# Substitutions in a nanobody directed at the LexA repressor

A glutamine near the end of a helix stood out in the modelled binding site on the LexA repressor from Planctomycetaceae: the nanobody's CDR2 loop packed around it and hydrogen-bonded to it, in part backbone to backbone. Nearby phenylalanines offered nonpolar surface, while CDR3 met a lysine and an arginine.

Target sequence: MQTTDISTRKTLTEKQEAIYSFIKQEITQQRLSPTVREIAEQFGIRSSNGVMCHLRALERKGWIKRDHYLSRGITLIAEPVTQMITLTPGEAGCIGEIYLGCVGVKDRSVTLELIAPDTMGEVRKDP

Starting nanobody sequence: EVQLVESGGGLVQAGGSLRLSCAASGFTVSTEAMYWYRQAPGKEREWVAAITVRGFTLYADSVKGRFTISRDNSKNTVYLQMNSLKPEDTAVYYCNVSIDIGGGGDEHYWGQGTQVTVSS

In silico complex, binder last:
Amino acid sequence: MQTTDISTRKTLTEKQEAIYSFIKQEITQQRLSPTVREIAEQFGIRSSNGVMCHLRALERKGWIKRDHYLSRGITLIAEPVTQMITLTPGEAGCIGEIYLGCVGVKDRSVTLELIAPDTMGEVRKDP
Amino acid sequence: EVQLVESGGGLVQAGGSLRLSCAASGFTVSTEAMYWYRQAPGKEREWVAAITVRGFTLYADSVKGRFTISRDNSKNTVYLQMNSLKPEDTAVYYCNVSIDIGGGGDEHYWGQGTQVTVSS
């Protein structure tokens, strides 16, 4: 089955990829986004405007959001990833802590079993 | 004149290790972020690793835990230590620097590349 992701993000330049990776690593490890000045220091960028050009590009391309009232206001955009799995009745797969099983197919209905952490809320149909 | 010269590529069996070097001239490696990229046959060039001015190291998910970027400022050289190599790591590896020229613009310099081939 095809494993290609469908993404709404646009392609970054090489430098923008590294800047994004730095931002992501700082948020993940430090739980705070880096400031414009910190990014400038890491990447040898002479001015805040130069950093801002890269950040605006990252935001326009769908990789981050910025709150320009905050010095640490960069958040990562979590983009849903489309993944495909083919299951016949009795088969199951998982992603992380989530188990998804195919219980059966009847008429034009599929019955699925979902086992997930209780913090994810209740299963519901989307209206 | 900015120049980057890669070396250390070669043929290695899966599970093996190689160390790539990128000797720089025309600028000081500690004042710029330095990058490794690779390009496999028929694929787009992809980012592999970076070392920032302050020495922070960054890696693509596909190589994290297996590759280590470092630099030796006294030799003006950046290294890529590649361990636990897989056939999927087969590519031409490039060293790169992107030097800020103001106004949000960058000047990109690339080395000639060094071939890494991992046999199964």

All structures and effects on binding described here came from computational prediction, not from laboratory measurement. Each candidate was made from, and compared with, the best design at that point, called the baseline.

## F56R

Phe56, in the nanobody's CDR2, rested against target Phe22 and Gln25. Predicted binding after F56R was worse than that of the baseline, and the substitution was dropped. The candidate could not be placed reliably on the target, so its contacts offered no explanation. A charged side chain may have been a poor neighbour for the Phe22 ring.

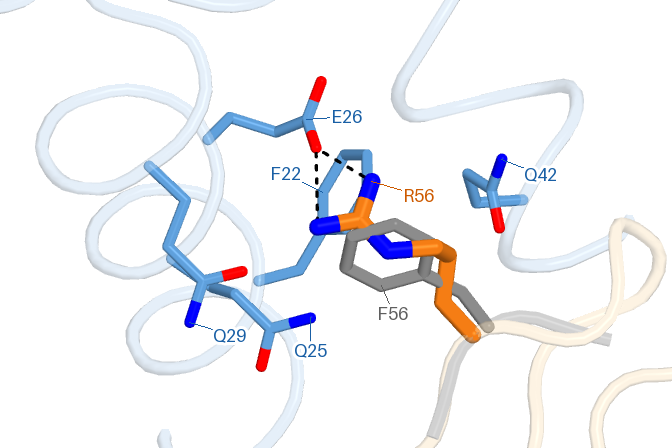
F56R, with the old side chain in gray, the new one in orange, and target residues including Phe22, Gln25 and Gln42 in blue. In every panel, a dashed line is a polar contact in that particular model; the text follows the consensus of the predictions, so the two can differ.

## V53L

Val53 of CDR2 lay against target Gln42 and Phe43, its backbone hydrogen-bonded to that of Gln42. V53L left predicted binding about as it was, and the baseline was retained. Leucine kept these contacts and also reached target Gly44. Elsewhere, nanobody Arg54 gained packing with target Glu41, while nanobody Ser98 lost its backbone hydrogen bond to target Lys15. The tolerance may reflect a backbone pairing that either aliphatic residue could support.

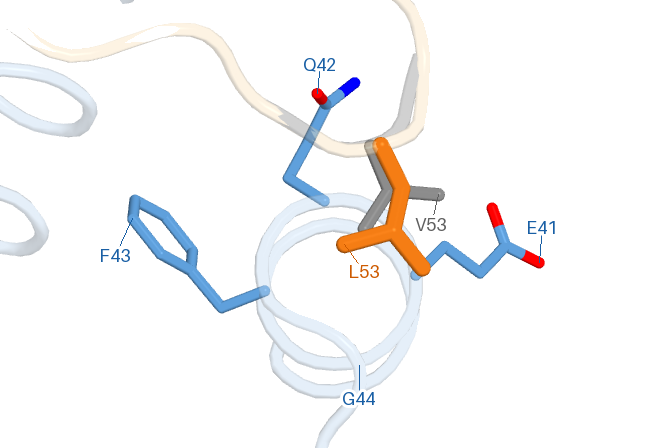
V53L beside target Glu41, Gln42, Phe43 and Gly44.

## Y35L

Tyr35 of CDR1 contacted target Ala18. With Y35L in place, the nanobody was predicted to bind better, and this candidate became the baseline. Leu35 touched target Glu14 as well as Ala18. Nanobody Tyr37 and Asp106 gained hydrogen bonds to target Glu17 and His54, respectively, and nanobody Leu58 reached target Ser21. Replacing the long, rigid ring plausibly let the nanobody settle more closely against the helix.

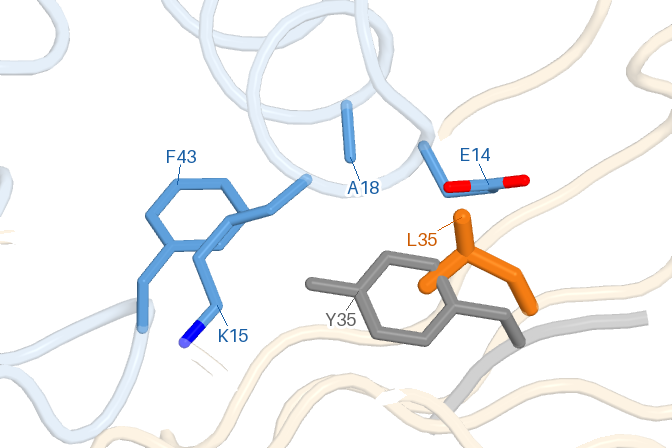
Y35L with target Glu14, Lys15, Ala18 and Phe43.

## I101L

Ile101 of CDR3 only grazed target Arg46. Compared with the I101L candidate, the baseline was by far the better predicted binder and was kept. No dependable pose emerged, and the marginal original contact did not explain so large a loss. The beta-branched isoleucine may have helped to shape the loop.

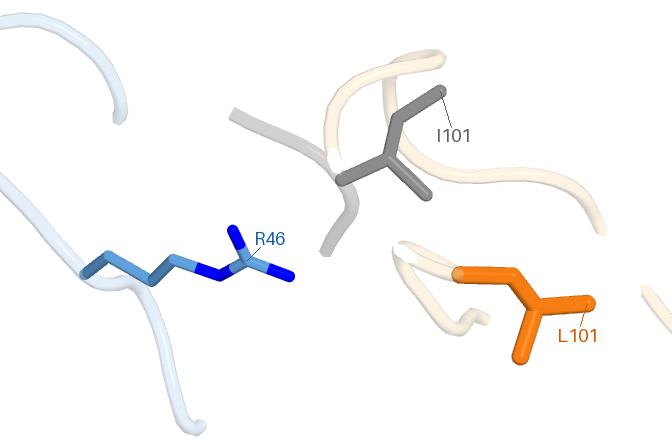
I101L laid onto the baseline pose, near target Arg46.

## T52S

Thr52 of CDR2 hydrogen-bonded to target Gln42 and packed against both Gln42 and Phe43. In the prediction, T52S seemed to hurt badly, and threonine stayed. The candidate's position on the target was uncertain. Serine retains the hydroxyl but lacks the methyl group, which may have supplied packing or oriented the hydroxyl for bonding.

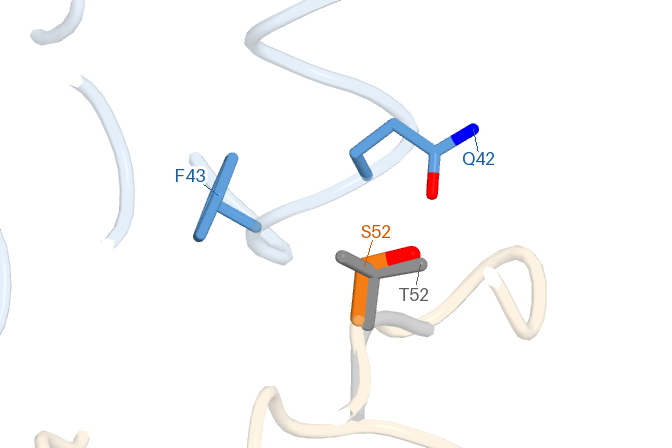
T52S superimposed on the baseline pose, with target Gln42 and Phe43.

## D100E

Asp100 of CDR3 lay against target Ile45 and engaged target Arg46 through a salt bridge and hydrogen bonds involving each residue's backbone. The D100E form was expected to grip the target far less tightly and was not adopted. It yielded no trustworthy pose. Since the charge was unchanged, the extra methylene probably moved the carboxylate out of register with this target loop.

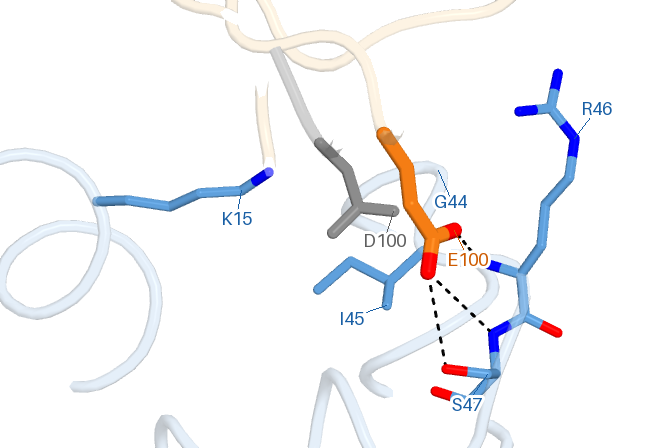
D100E near target Lys15, Ile45 and Arg46.

## H108S

His108 of CDR3 made only glancing contact with target Glu14. Computed binding after H108S was far better than that of the baseline, and the substitution was carried forward with Y35L. Ser108 formed a hydrogen bond to Glu14, although nanobody Tyr37 lost its bond to target Glu17. A small hydroxyl donor apparently suited the glutamate better than the bulkier imidazole had.

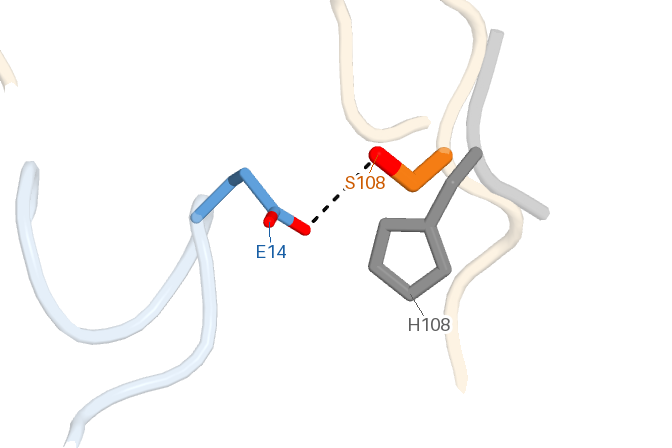
H108S next to target Glu14.

## L58Y

Leu58 of CDR2 sat against Ser21, Phe22 and Gln25 on a target helix. L58Y greatly weakened predicted binding and was discarded. The resulting complex was too uncertain for its contacts to be read, but a larger, flat ring may have fitted poorly where leucine had nestled.

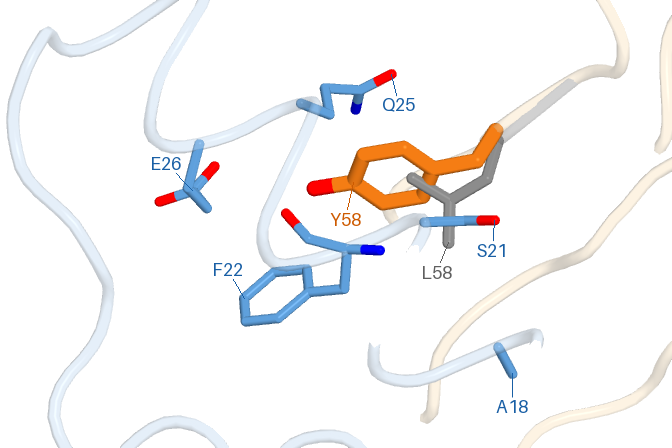
L58Y laid onto the baseline pose, with target Ser21, Phe22 and Gln25.

## G104D

Gly104, in the glycine run of CDR3, brushed target Gly50, Cys53 and His54. With G104D in place, the nanobody was predicted to bind worse, so glycine remained. Asp104 packed against Cys53, but nanobody Asp100 lost its packing with target Ile45, and nanobody Arg54 its backbone hydrogen bond to target Gln42. Making room for a side chain may have displaced other parts of the interface.

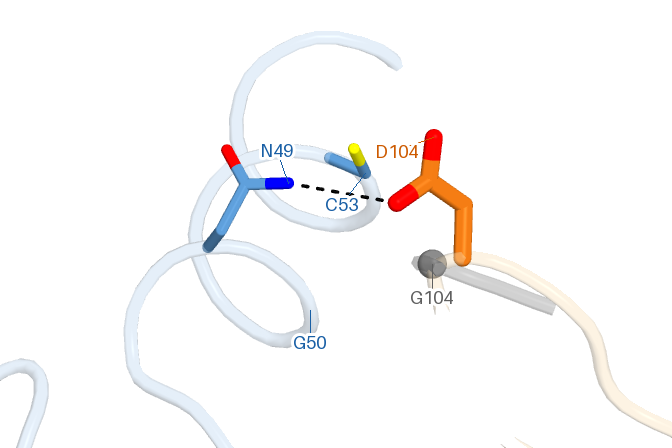
G104D beside target Asn49, Gly50 and Cys53.

## L58V

L58V shortened the CDR2 leucine that spanned target Ser21, Phe22 and Gln25. The baseline remained much the better binder in the prediction. Val58 still touched Ser21 and Gln25 but no longer reached Phe22, which suggested that nonpolar contact with this ring was an important part of leucine's contribution.

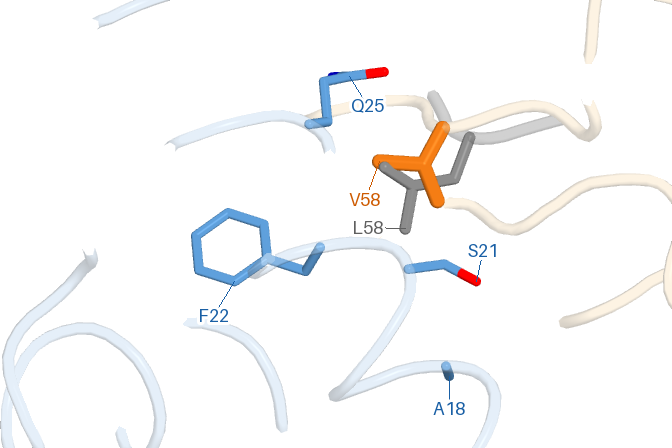
L58V with target Ala18, Ser21, Phe22 and Gln25.

## G104H

G104H placed an imidazole on the CDR3 glycine that skimmed target Gly50, Cys53 and His54. The change seemed to hurt predicted binding severely and was rejected. No reliable binding geometry was obtained. Taken with the aspartate result, this implied that the position had little room or needed the backbone freedom of glycine.

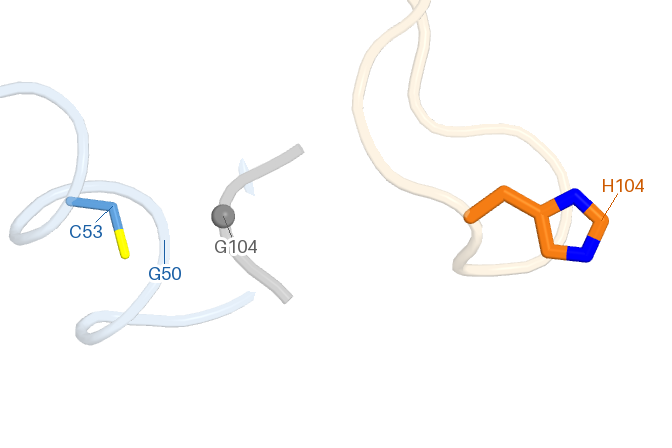
G104H overlaid on the baseline pose, near target Gly50 and Cys53.

## R54K

Arg54 of CDR2 formed a salt bridge with target Glu41, and met target Gln42 through packing and a backbone hydrogen bond. The R54K form was computed to grip the target about as tightly, and the baseline was unchanged. Lys54 kept only the packing against Gln42, so the lost polar contacts probably contributed little. Surface salt bridges often do, because water competes for both charges.

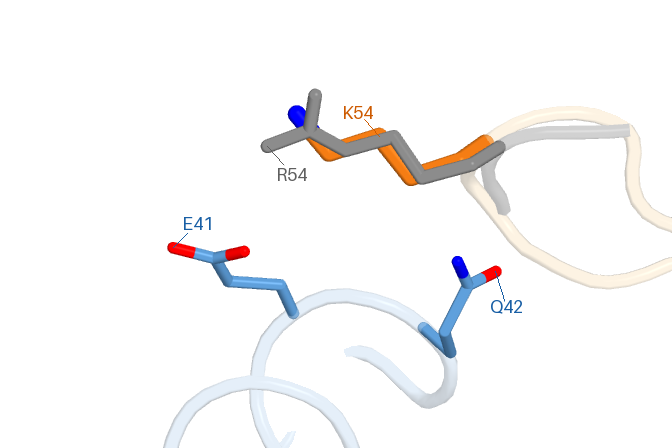
R54K alongside target Glu41 and Gln42.

## L35Y

Leu35 of CDR1 touched target Glu14 and Ala18, and L35Y restored the starting residue, now in the presence of nanobody Ser108. Predicted binding after the reversion was far worse than that of the baseline, so leucine was kept. Tyr35 contacted only Ala18. Target Glu14 also lost its hydrogen bond with Ser108 and its packing with nanobody Asn96, and the backbone bond from nanobody Arg54 to target Gln42 disappeared. Tyrosine thus appeared to obstruct a close approach to Glu14.

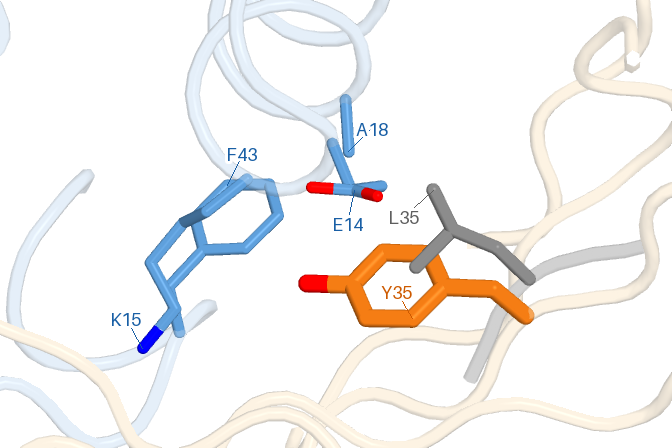
L35Y with target Glu14, Lys15, Ala18 and Phe43.

## F56V

In this baseline, Phe56 of CDR2 leaned on target Phe22 and Gln42. F56V strengthened predicted binding and joined Y35L/H108S in the new baseline. Val56 contacted Phe22 alone, so added contacts did not account for the gain. Given the earlier loss with arginine, a compact nonpolar side chain may have been the easiest to accommodate beside this ring.

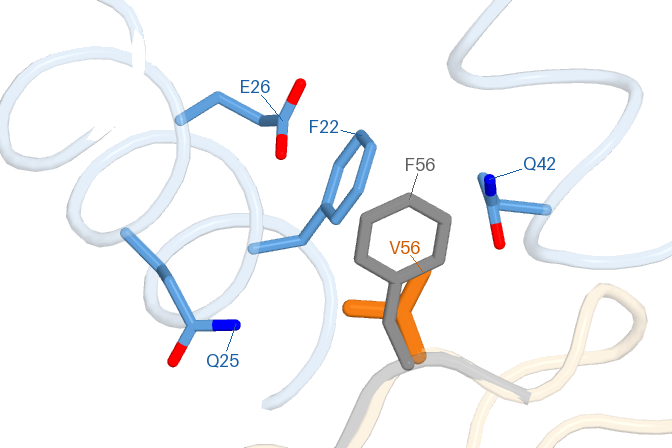
F56V near target Phe22, Gln25, Glu26 and Gln42.

## L58Y alongside Val56

L58Y was tested again, now with valine at nanobody position 56, while Leu58 still lay against target Ser21, Phe22 and Gln25. With tyrosine in place, the nanobody was expected to bind far worse, and the baseline stood. Tyr58 kept those contacts and added a hydrogen bond to the backbone of target Ala18. However, nanobody Leu35 lost its packing with target Glu14, as did nanobody Thr52 with target Phe43. The larger ring seemed to gain a local bond at the expense of the wider fit.

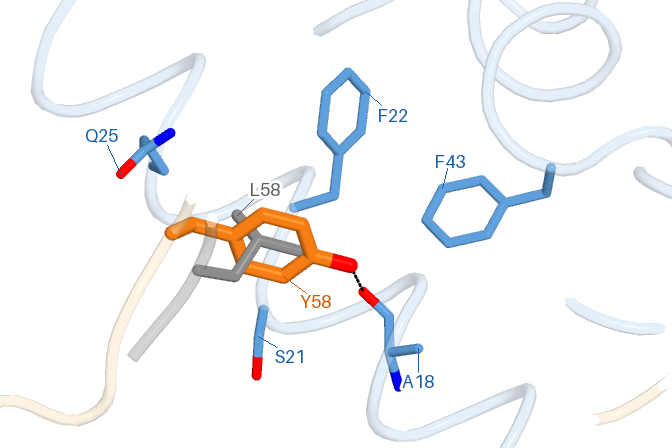
L58Y among target Ala18, Ser21, Phe22, Gln25 and Phe43.

## A33W

Ala33 of CDR1 abutted target Phe43. Set against the A33W candidate, the baseline was predicted to be the far stronger binder and was retained. The candidate had no well-defined placement. If a methyl group already filled the space beside Phe43, an indole would probably have forced the surfaces apart.

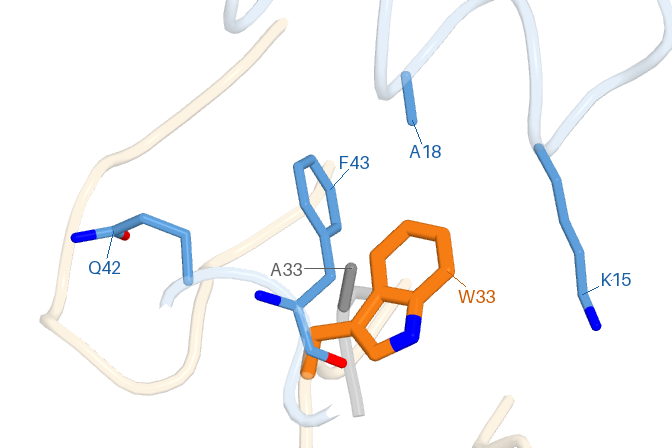
A33W with target Lys15, Ala18, Gln42 and Phe43.

## D106Y

Asp106 of CDR3 packed against target Lys15, formed a salt bridge with it, and hydrogen-bonded to target His54. D106Y seemed to do great harm to modelled binding and was not kept. New contacts could not be assigned with confidence. Loss of the negative charge beside Lys15 was a likely cause, although the added bulk could also have contributed.

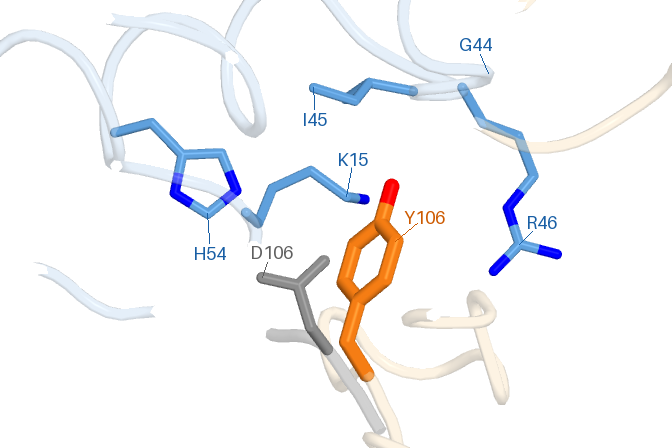
D106Y laid onto the baseline pose, near target Lys15, Arg46 and His54.

## L58R

L58R introduced a long, positive side chain where the CDR2 leucine met target Ser21, Phe22 and Gln25. This form was predicted to grip the target far less tightly, and leucine was retained. The nanobody adopted a different pose, with Arg58 against target Gln30 and Arg31, close to the like charge of the latter. Arginine was presumably ill suited to the original patch, and repulsion may have made the alternative unfavourable too.

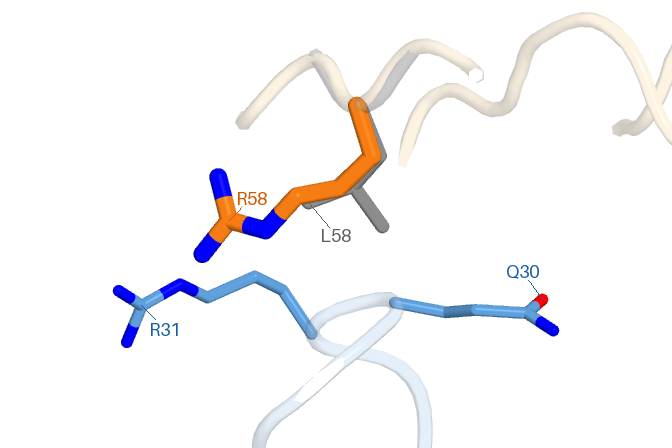
L58R with target Gln30 and Arg31, the baseline nanobody laid onto the candidate's pose.

## Y35L/F56V/H108S

The best design overall carried Y35L/F56V/H108S. It was predicted to bind far better than the starting nanobody, and its interface was modelled with confidence.

Final nanobody sequence: EVQLVESGGGLVQAGGSLRLSCAASGFTVSTEAMLWYRQAPGKEREWVAAITVRGVTLYADSVKGRFTISRDNSKNTVYLQMNSLKPEDTAVYYCNVSIDIGGGGDESYWGQGTQVTVSS

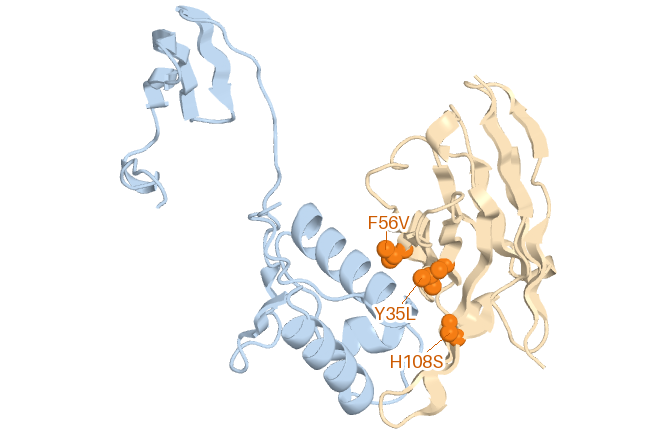
The whole final complex, with the target in pale blue, the nanobody in pale orange and the Y35L/F56V/H108S side chains as orange spheres.

Along the target helix running from Glu14 to Gln25, the predictions favoured modestly sized side chains at the positions tested: leucine at nanobody position 35 against Glu14 and Ala18, serine at 108 as a hydrogen-bond partner for Glu14, and valine at 56 beside Phe22. Position 58 called for leucine, which reached Phe22 and far outperformed the shorter, aromatic and charged alternatives. Framework Tyr37, Trp47 and Trp110 also lined this helix but were never varied.

Around target Gln42 and Phe43, the predictions favoured keeping the nanobody's small Ala33 and its Thr52, which offered both a hydroxyl and a methyl group. Positions 53 and 54 tolerated conservative substitutions. In CDR3, aspartate was preferred at 100, facing target Arg46, and at 106, facing target Lys15 and His54. Ile101 and Gly104 were best left alone despite their slight contacts.

The predictions argued against large rings at nanobody positions 33, 35, 58 and 106, arginine beside target Phe22, and a side chain at 104. They also discouraged treating similar residues as interchangeable, since T52S, D100E and I101L each caused a large loss in predicted binding.